Interviewer: The starting design is an 84-residue helical minibinder against ribosomal RNA large subunit methyltransferase H, from unclassified Hydrogenophilales.

Target: MKLHLLAVGHKMPGWINSGYDDYTRRMPPDLPLLLTEIKPGHRVAGEDGIKARQTEAERILTTLPAGCVPVVLDERGAQVTTRELAAWLQGWMAEGVSPAFVIGGADGLDDSVKTRAVKLLGLSKLTLPHALARVMLAEQLYRSVCIIKGHPYHRD

Starting binder: DEDEDEDEAEELRDRLFRLLFRALARAMRYQDDPDVLELFAELIALFYKLEDEGADNEPAEEELMKLVRRARAVIDALERAEAQ

Predicted structure:
Amino acid sequence: MKLHLLAVGHKMPGWINSGYDDYTRRMPPDLPLLLTEIKPGHRVAGEDGIKARQTEAERILTTLPAGCVPVVLDERGAQVTTRELAAWLQGWMAEGVSPAFVIGGADGLDDSVKTRAVKLLGLSKLTLPHALARVMLAEQLYRSVCIIKGHPYHRD
Amino acid sequence: DEDEDEDEAEELRDRLFRLLFRALARAMRYQDDPDVLELFAELIALFYKLEDEGADNEPAEEELMKLVRRARAVIDALERAEAQ
């Protein structure tokens, strides 16, 4: 099973990249976390970003791995414990499918991506900046994998 | 997770980020708690402040240490209360 992450954005701050890369390096070889950055849509001054989100959605839907389980990050999504997230991963491992986590850009995600999602995942009740959501998701996935593997990191 | 140091300042900063994100991950279990919501709001505000000041700006070491200490204090208090 591969853990895919499709995240809108590029040119993230160095401390964000360092935090994210630290967790991806820790992932076991049989459960890699694979990032695909989605180019942000062009914003038009004075608009609410609807066109930018639609362009991003088209790029996301085109990029989704074949046969993946799409999981969209949304503040209204399920608030799950790390053990519950680990149980999701174990279920997908048993089914022989790979999840693809999707993080939207600064203006959020178009509904067309959300309707494809098997699950909506909420990391926080607050709307996290997409850069922070990336690092927080990486930590949660690593911690969940540690539960699956019995690694002591998760017991904190 | 050992502190191996080719650049002492950079390794300390990276360790502080790991501690911060690990604490925030534990805090996600208590997102109904006002202190936890305030902690996330402070982090979000810091992120946007740094973004407004320039793409290469990072939290100062002292700001990171304050956030880490606050995050751990909030979580420790909640976990103690839950255990009782």

How does it sit?

Designer: Its first two helices cover a hydrophobic patch running from target Trp15 across Leu132, Val135 and Met136 to the loop from Leu123 to Pro129. At the edges, binder Arg18 and Asp32 form salt bridges with target Asp22 and Lys125. Every structure and every gain, loss or tie here is computed, not measured.

Interviewer: Each round alters the incumbent, the best binder so far. Binder Arg18 pairs with target Asp22 but lies near the like-charged Arg26. Is Arg18Phe neutral for binding?

Designer: No, it's predicted to be detrimental. No reliable pose emerges, perhaps because a phenyl ring cannot replace the salt bridge.

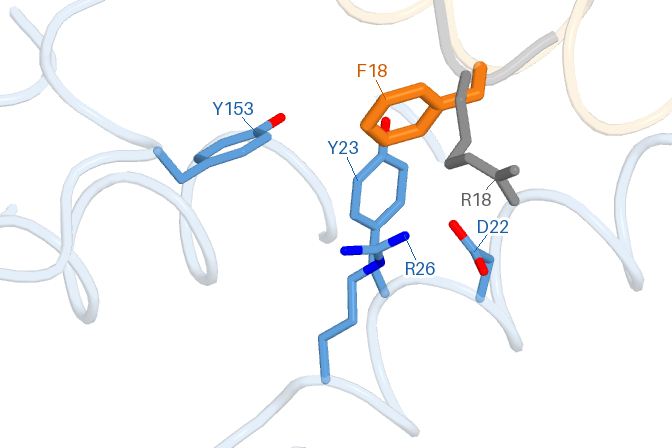
Arg18Phe, overlaid on the earlier pose near target Asp22 and Arg26, with the old side chain gray, the new orange and target residues blue. The close-ups each come from a single predicted structure, whose polar contacts are dashed; some don't hold up in repeat predictions, and the text doesn't count them.

Interviewer: Binder Phe40 grazes target Ser124, Leu126, Leu128 and Met136. Should Phe40Trp count as a gain?

Designer: No, predicted binding is about level. Tryptophan rests against the two leucines and the methionine, but contacts lost elsewhere may offset that. Phe40 stays.

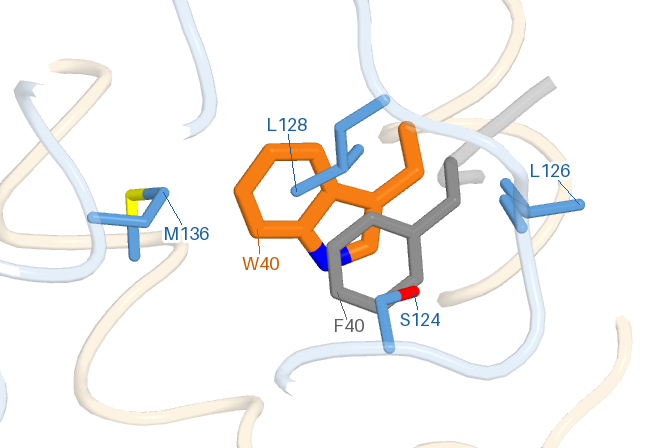
Phe40Trp beside target Leu126, Leu128 and Met136.

Interviewer: Binder Glu58, on the third helix, leans on target Trp15. Can Glu58Tyr out-bind the incumbent?

Designer: No, it's a predicted tie, so it isn't kept. Tyrosine adds a hydrogen bond to Trp15, but binder Leu43 leaves target Leu132, possibly cancelling the benefit.

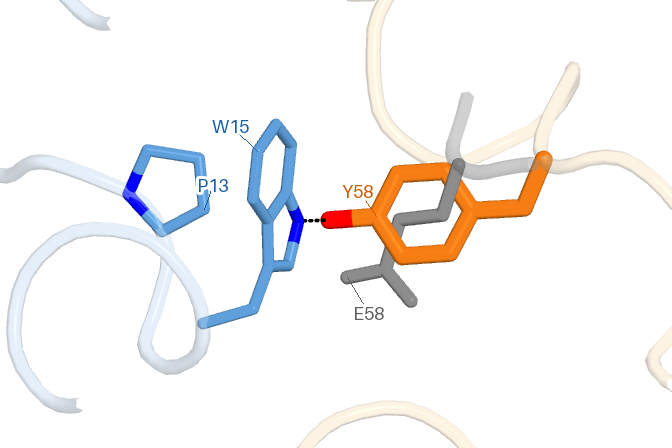
Glu58Tyr near target Pro13 and Trp15, with the old binder overlaid on the new pose.

Interviewer: Binder Phe21 sits against target Val135. Is Phe21Tyr neutral?

Designer: Yes, as modelled, and the incumbent stands. Tyrosine also reaches target Gly19 and Trp15, hydrogen-bonding to the latter's backbone. That may only repay the cost of burying a hydroxyl.

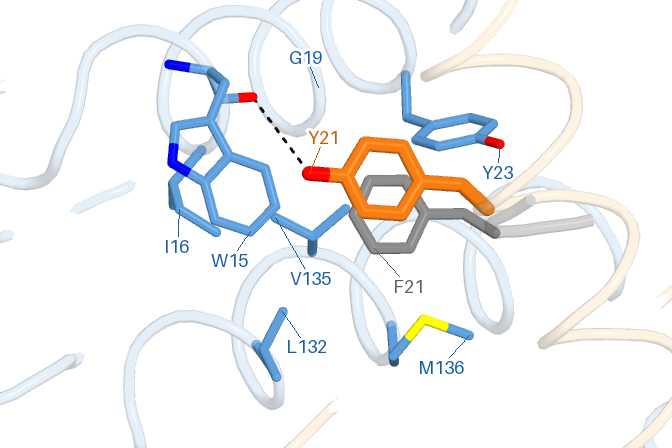
Phe21Tyr among target Trp15, Gly19 and Val135.

Interviewer: Back to binder Phe40 and its light touch on the target loop. Does Phe40Leu gain binding?

Designer: Yes, a gain is predicted, making it the incumbent. Leucine only brushes target Leu126, while binder Phe21 and Leu24 now meet target Leu132. A smaller side chain may let the helices settle better.

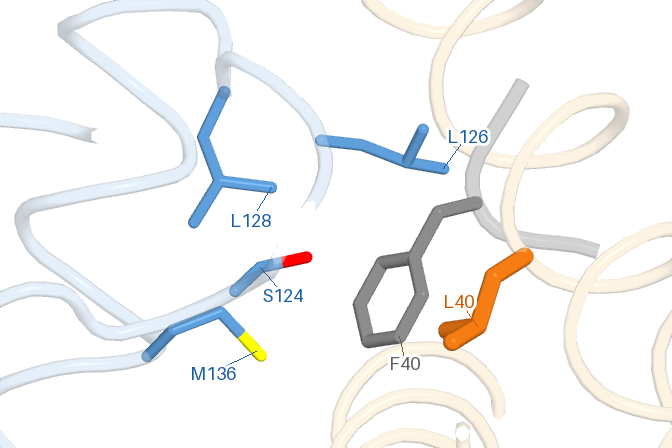
Phe40Leu near target Leu126, Leu128 and Met136.

Interviewer: Binder Phe21 now touches target Trp15, Gly19, Leu132, Val135 and Met136. Can Phe21Thr out-bind the incumbent?

Designer: Yes, by prediction it can, and it carries forward. Threonine keeps only Val135 and Met136, but binder Arg13 and Asp14 reach target Trp15, and binder Phe17 reaches Ile16. Removing a ring one turn from Phe17 may relieve crowding.

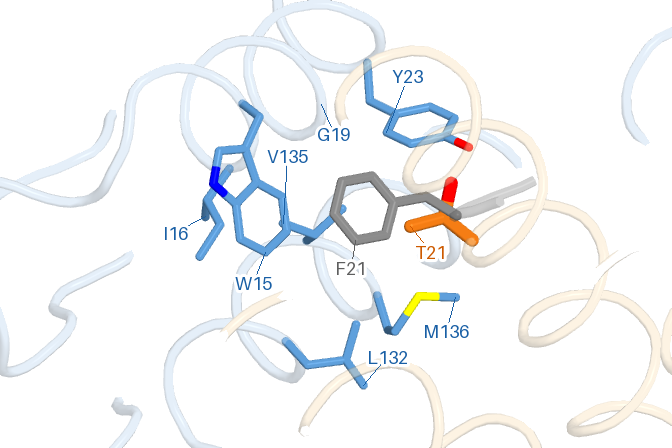
Phe21Thr facing target Val135 and Met136.

Interviewer: Binder Leu78, on the third helix, has no lasting target contact. Is Leu78Ala neutral?

Designer: No, it's predicted to be very detrimental. Alanine makes no contact either, yet the newly gained contacts with target Trp15 and Ile16 vanish. Leu78 may support the binder's own fold.

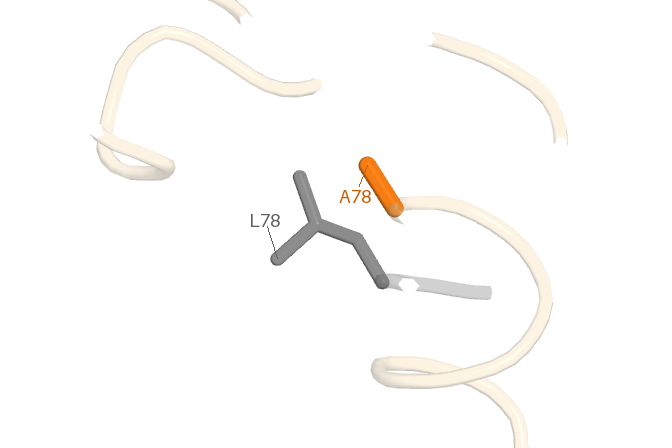
Leu78Ala, with the old binder overlaid on the new pose and no target residue close enough to draw.

Interviewer: Binder Arg13 touches target Trp15, Ala25 touches Glu139, Arg29 meets Arg143 and the Asp156 backbone, and Tyr48 touches Pro129. Do Arg13Val, Ala25Leu, Arg29Pro and Tyr48Met together gain binding?

Designer: No, predicted binding falls sharply. The pose shifts, Val13 and Pro29 lose touch, Leu25 meets target Met136, and Met48 lies along target Thr127 to Pro129. Proline could disrupt the helix, but no single swap can be blamed.

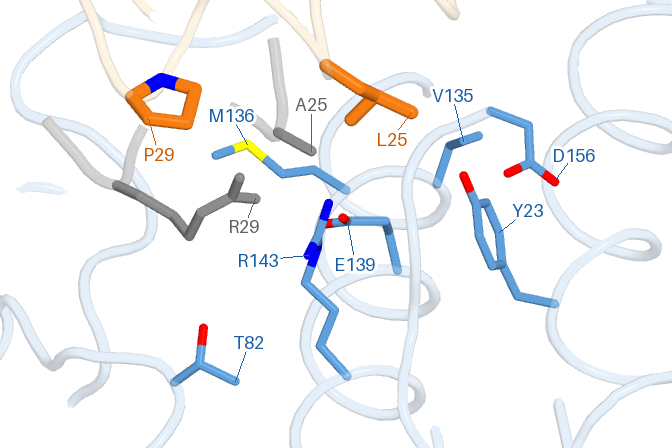
Ala25Leu and Arg29Pro near target Met136, Glu139, Arg143 and Asp156.

Interviewer: Binder Asp14 rests on target Trp15. Can Asp14Ile out-bind the incumbent?

Designer: No, it falls far short in the prediction. Isoleucine merely skims target Ser18, and binder Phe47 loses target Ile16. In these surroundings, the branched side chain seems unable to settle against Trp15.

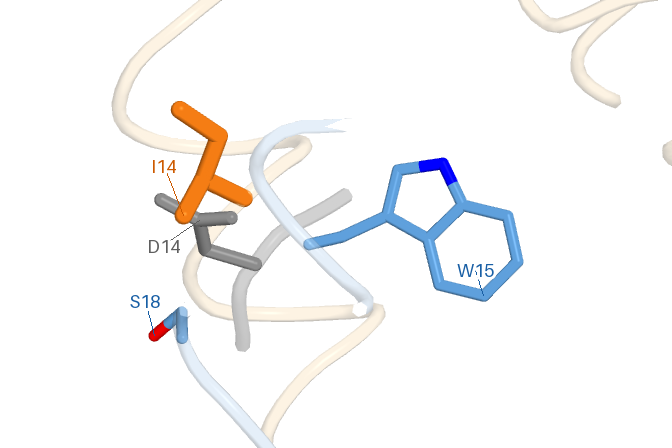
Asp14Ile beside target Trp15 and Ser18.

Interviewer: Binder Arg18 now hydrogen-bonds to target Ser18 as well as pairing with Asp22. Is Arg18Tyr neutral?

Designer: No, a large loss is predicted. Tyrosine hydrogen-bonds to Asp22 and contacts target Trp15, Ser18 and Gly19, but the pose moves and neighbouring contacts break. Both aromatic replacements suggest the charge matters.

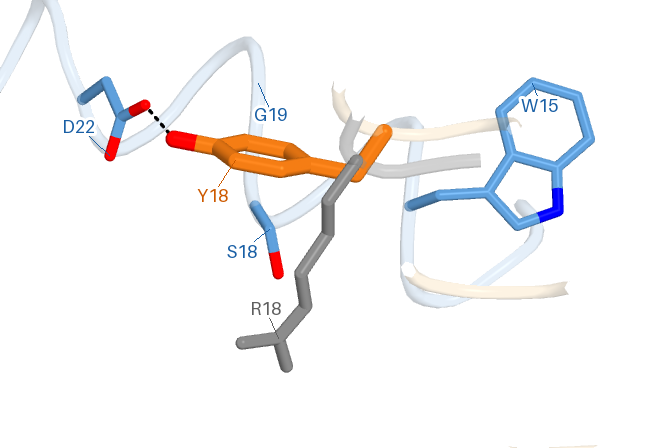
Arg18Tyr near target Ser18 and Asp22, with the old binder overlaid on the new pose.

Interviewer: Binder Leu37 lies against target Lys125 and Leu126. Should Leu37Ile count as a gain?

Designer: No, it's expected to lose heavily, with no dependable pose. Isoleucine is the same size but branches nearer the backbone, which may suit the helix or the fit less well.

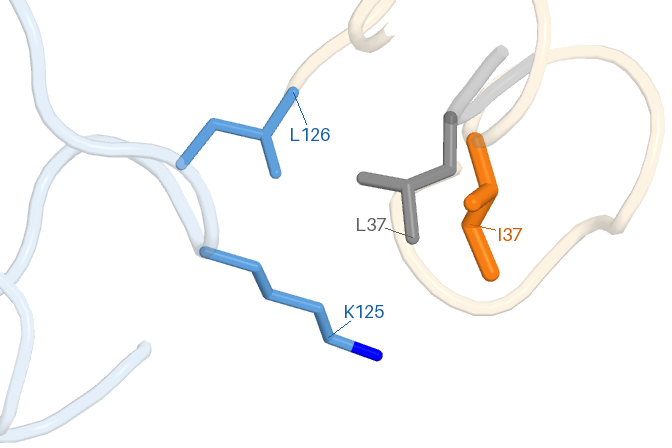
Leu37Ile, overlaid on the earlier pose beside target Lys125 and Leu126.

Interviewer: Binder Ile44 nestles against target Leu126, Leu128 and Pro129. Can Ile44Phe out-bind the incumbent?

Designer: No, it's predicted to fall far short. The binder can't be placed with confidence, probably because the ring is too bulky for this stretch of loop.

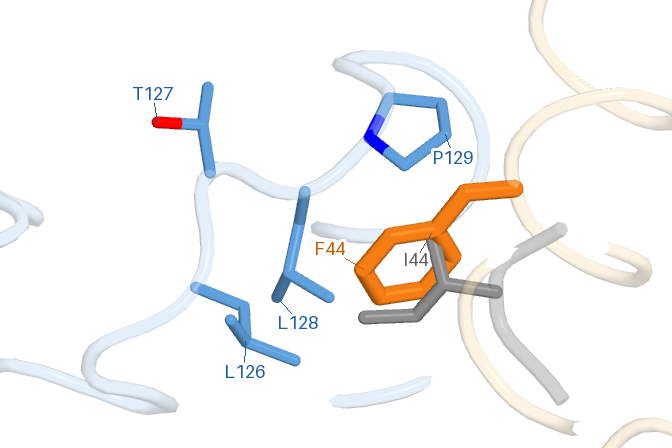
Ile44Phe by target Leu126, Leu128 and Pro129.

Interviewer: Binder Ala25 touches target Glu139. Is Ala25Tyr neutral?

Designer: No, it's strongly detrimental as modelled, and the pose becomes uncertain. The helix likely runs too close to the target here to admit a ring.

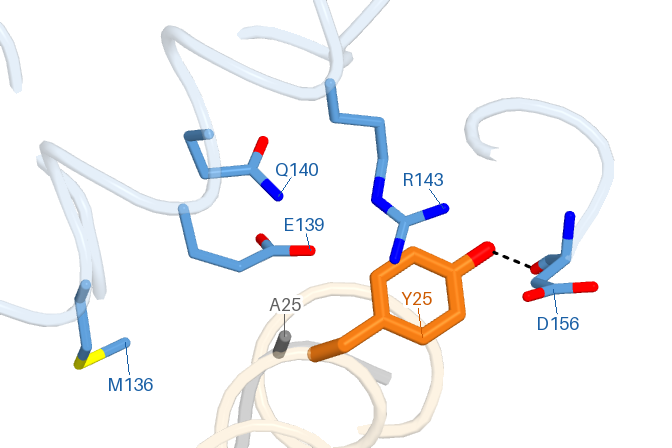
Ala25Tyr near target Met136, Glu139 and Gln140.

Interviewer: Binder Phe17 covers target Trp15, Ile16, Gly19, Leu132 and Val135. Does Phe17His gain binding?

Designer: No, the predicted loss is large. Histidine holds only Trp15, which binder Arg13 and Leu50 let go. A polar ring probably suits this greasy patch poorly, with no large neighbour to fill in.

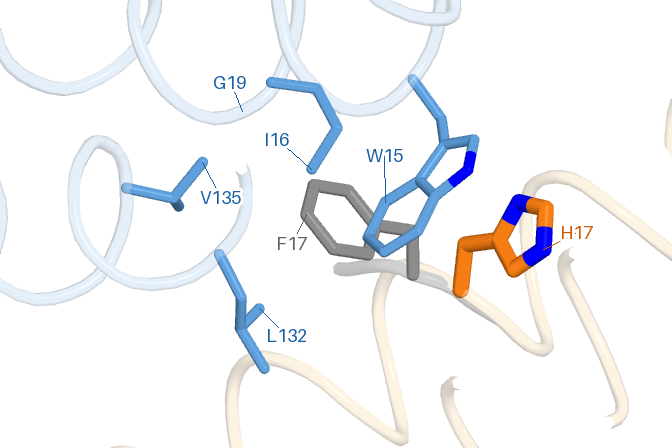
Phe17His among target Trp15, Ile16, Leu132 and Val135.

Interviewer: Binder Asp14 touches target Trp15, Phe17 covers that patch, Thr21 meets Val135 and Met136, and Met28 meets Leu123 and Met136. Can Asp14Ile, Phe17Gly, Thr21Phe and Met28Leu together out-bind the incumbent?

Designer: Yes, they're predicted to, and all carry forward. Gly17 hardly touches anything, while the restored Phe21 takes over the patch and keeps Met136. Ile14 now lies on target Trp15 and Ser18, and Leu28 on Ser124 and Met136. The patch may prefer one ring to two, though no swap can be credited separately. Asp14Ile fared badly alone, so context evidently matters.

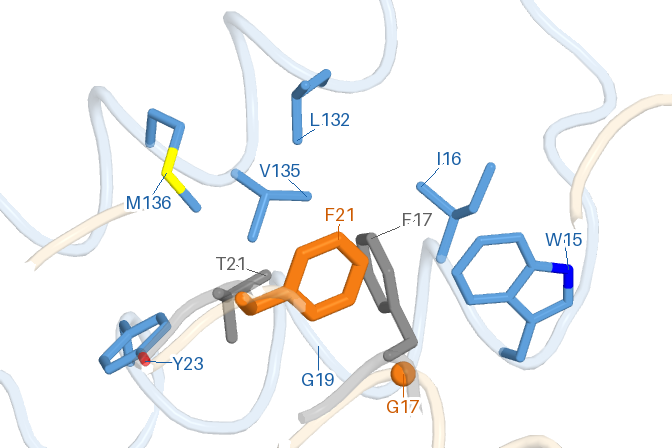
Thr21Phe and Phe17Gly facing target Trp15, Ile16, Leu132 and Val135.

Interviewer: Binder Glu51 skims target Trp15, Ile16 and Ala131. Is Glu51Met neutral?

Designer: Yes, it's computed as neutral, so Glu51 stays. Methionine lies against target Pro13, Trp15 and Ile16, but extra packing at this rim seems to add little.

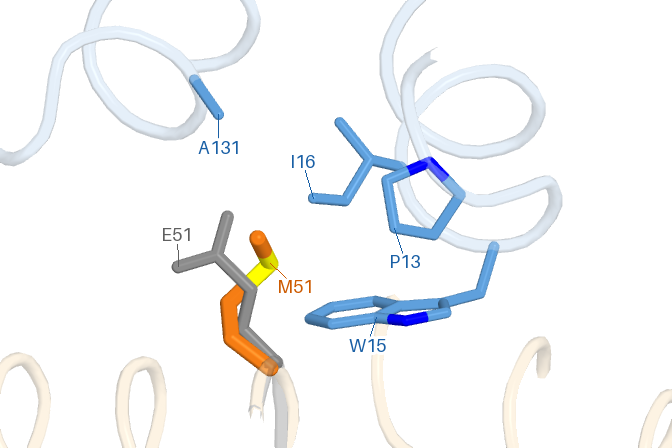
Glu51Met near target Pro13, Trp15 and Ile16.

Interviewer: Binder Ala41 just reaches target Leu126. Should Ala41Arg count as a gain?

Designer: No, predicted binding is about the same, and Ala41 stays. Arginine leans on Leu126, but binder Gln31 and Leu37 stop packing against target Lys125, perhaps an even trade.

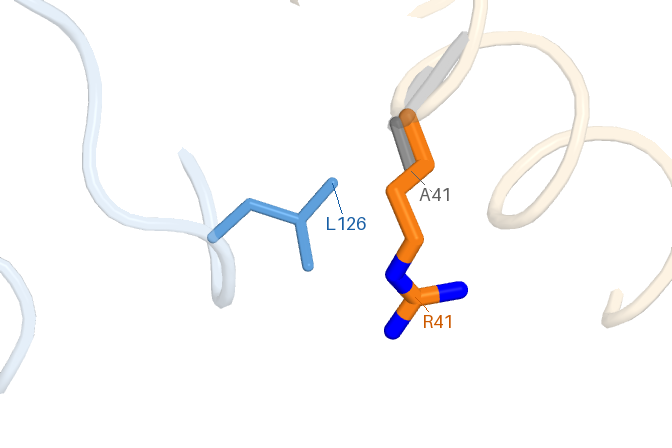
Ala41Arg beside target Leu126.

Interviewer: Binder Arg22 grazes target Tyr23, Ala25 touches Glu139, Ala41 grazes Leu126, and Phe47 spans Trp15, Ile16, Pro129, Ala131 and Leu132. Can Arg22Trp, Ala25Tyr, Ala41Leu and Phe47Met together out-bind the incumbent?

Designer: No, they're predicted to fall far short, without a trustworthy pose. Ala25Tyr did that alone earlier, so it may be enough to explain this; the others can't be judged.

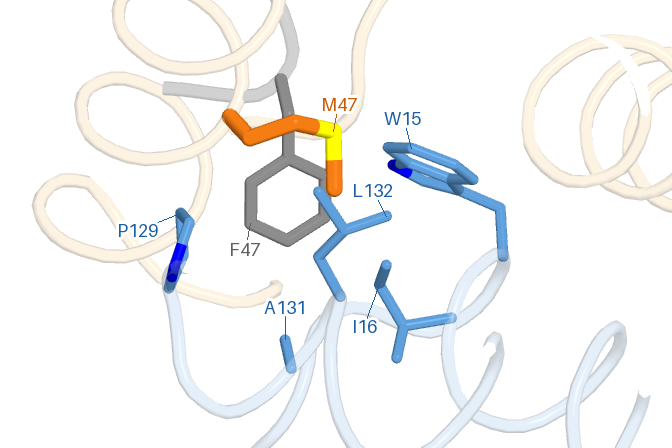
Phe47Met among target Trp15, Ile16, Pro129 and Leu132.

Interviewer: Binder Leu28 touches target Ser124 and Met136, Arg29 meets Arg143 and Asp156, Asp32 pairs with Lys125, and Ala41 grazes Leu126. Are Leu28Ile, Arg29Lys, Asp32Ala and Ala41Val neutral together?

Designer: No, they're predicted to be very detrimental, leaving no convincing pose. Removing the salt bridge or adding branching near the backbone could be responsible, but the effects can't be separated.

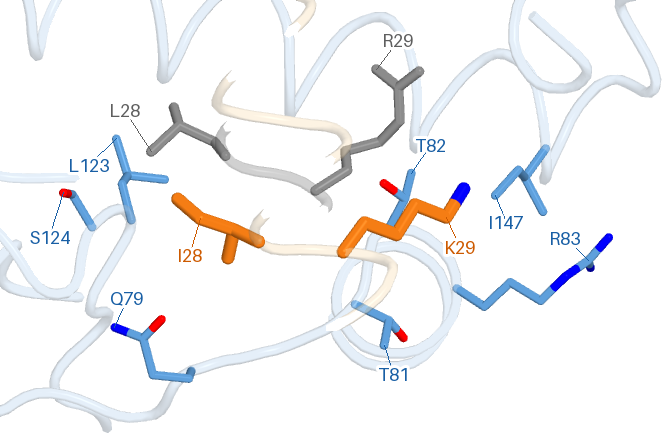
Arg29Lys and Leu28Ile, overlaid on the earlier pose near target Thr82, Leu123 and Ser124.

Interviewer: Which design comes out best?

Designer: The one carrying Asp14Ile, Phe17Gly, Met28Leu and Phe40Leu, with position 21 back to phenylalanine. It's predicted to bind far better than the start, with a confidently modelled interface.

Its sequence: DEDEDEDEAEELRIRLGRLLFRALARALRYQDDPDVLELLAELIALFYKLEDEGADNEPAEEELMKLVRRARAVIDALERAEAQ

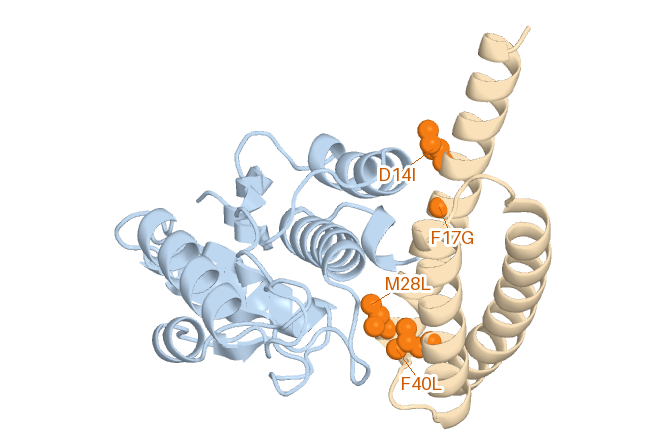
The final complex, with the target pale blue, the binder pale orange and side chains that differ from the start as orange spheres.

Interviewer: What does this target want from a binder?

Designer: The predictions favor hydrophobic cover from target Trp15 to Met136, supplied by binder Phe21 and Phe47, with Ile14, Leu24, Leu28 and Leu50 around them. They favor one ring between positions 17 and 21, with a small partner. Along the target loop, they favor aliphatic Leu37, Leu40 and Ile44.

At the edges, the best model keeps binder Arg18 paired with target Asp22, Asp32 paired with Lys125, and Gln31 hydrogen-bonded to the loop backbone, though only Arg18 is tested alone. The predictions argue against aromatic rings at binder positions 18, 25 and 44, isoleucine at 37, histidine replacing the ring on the patch, and trimming Leu78. Added contacts at 41, 51 and 58 bring no predicted gain.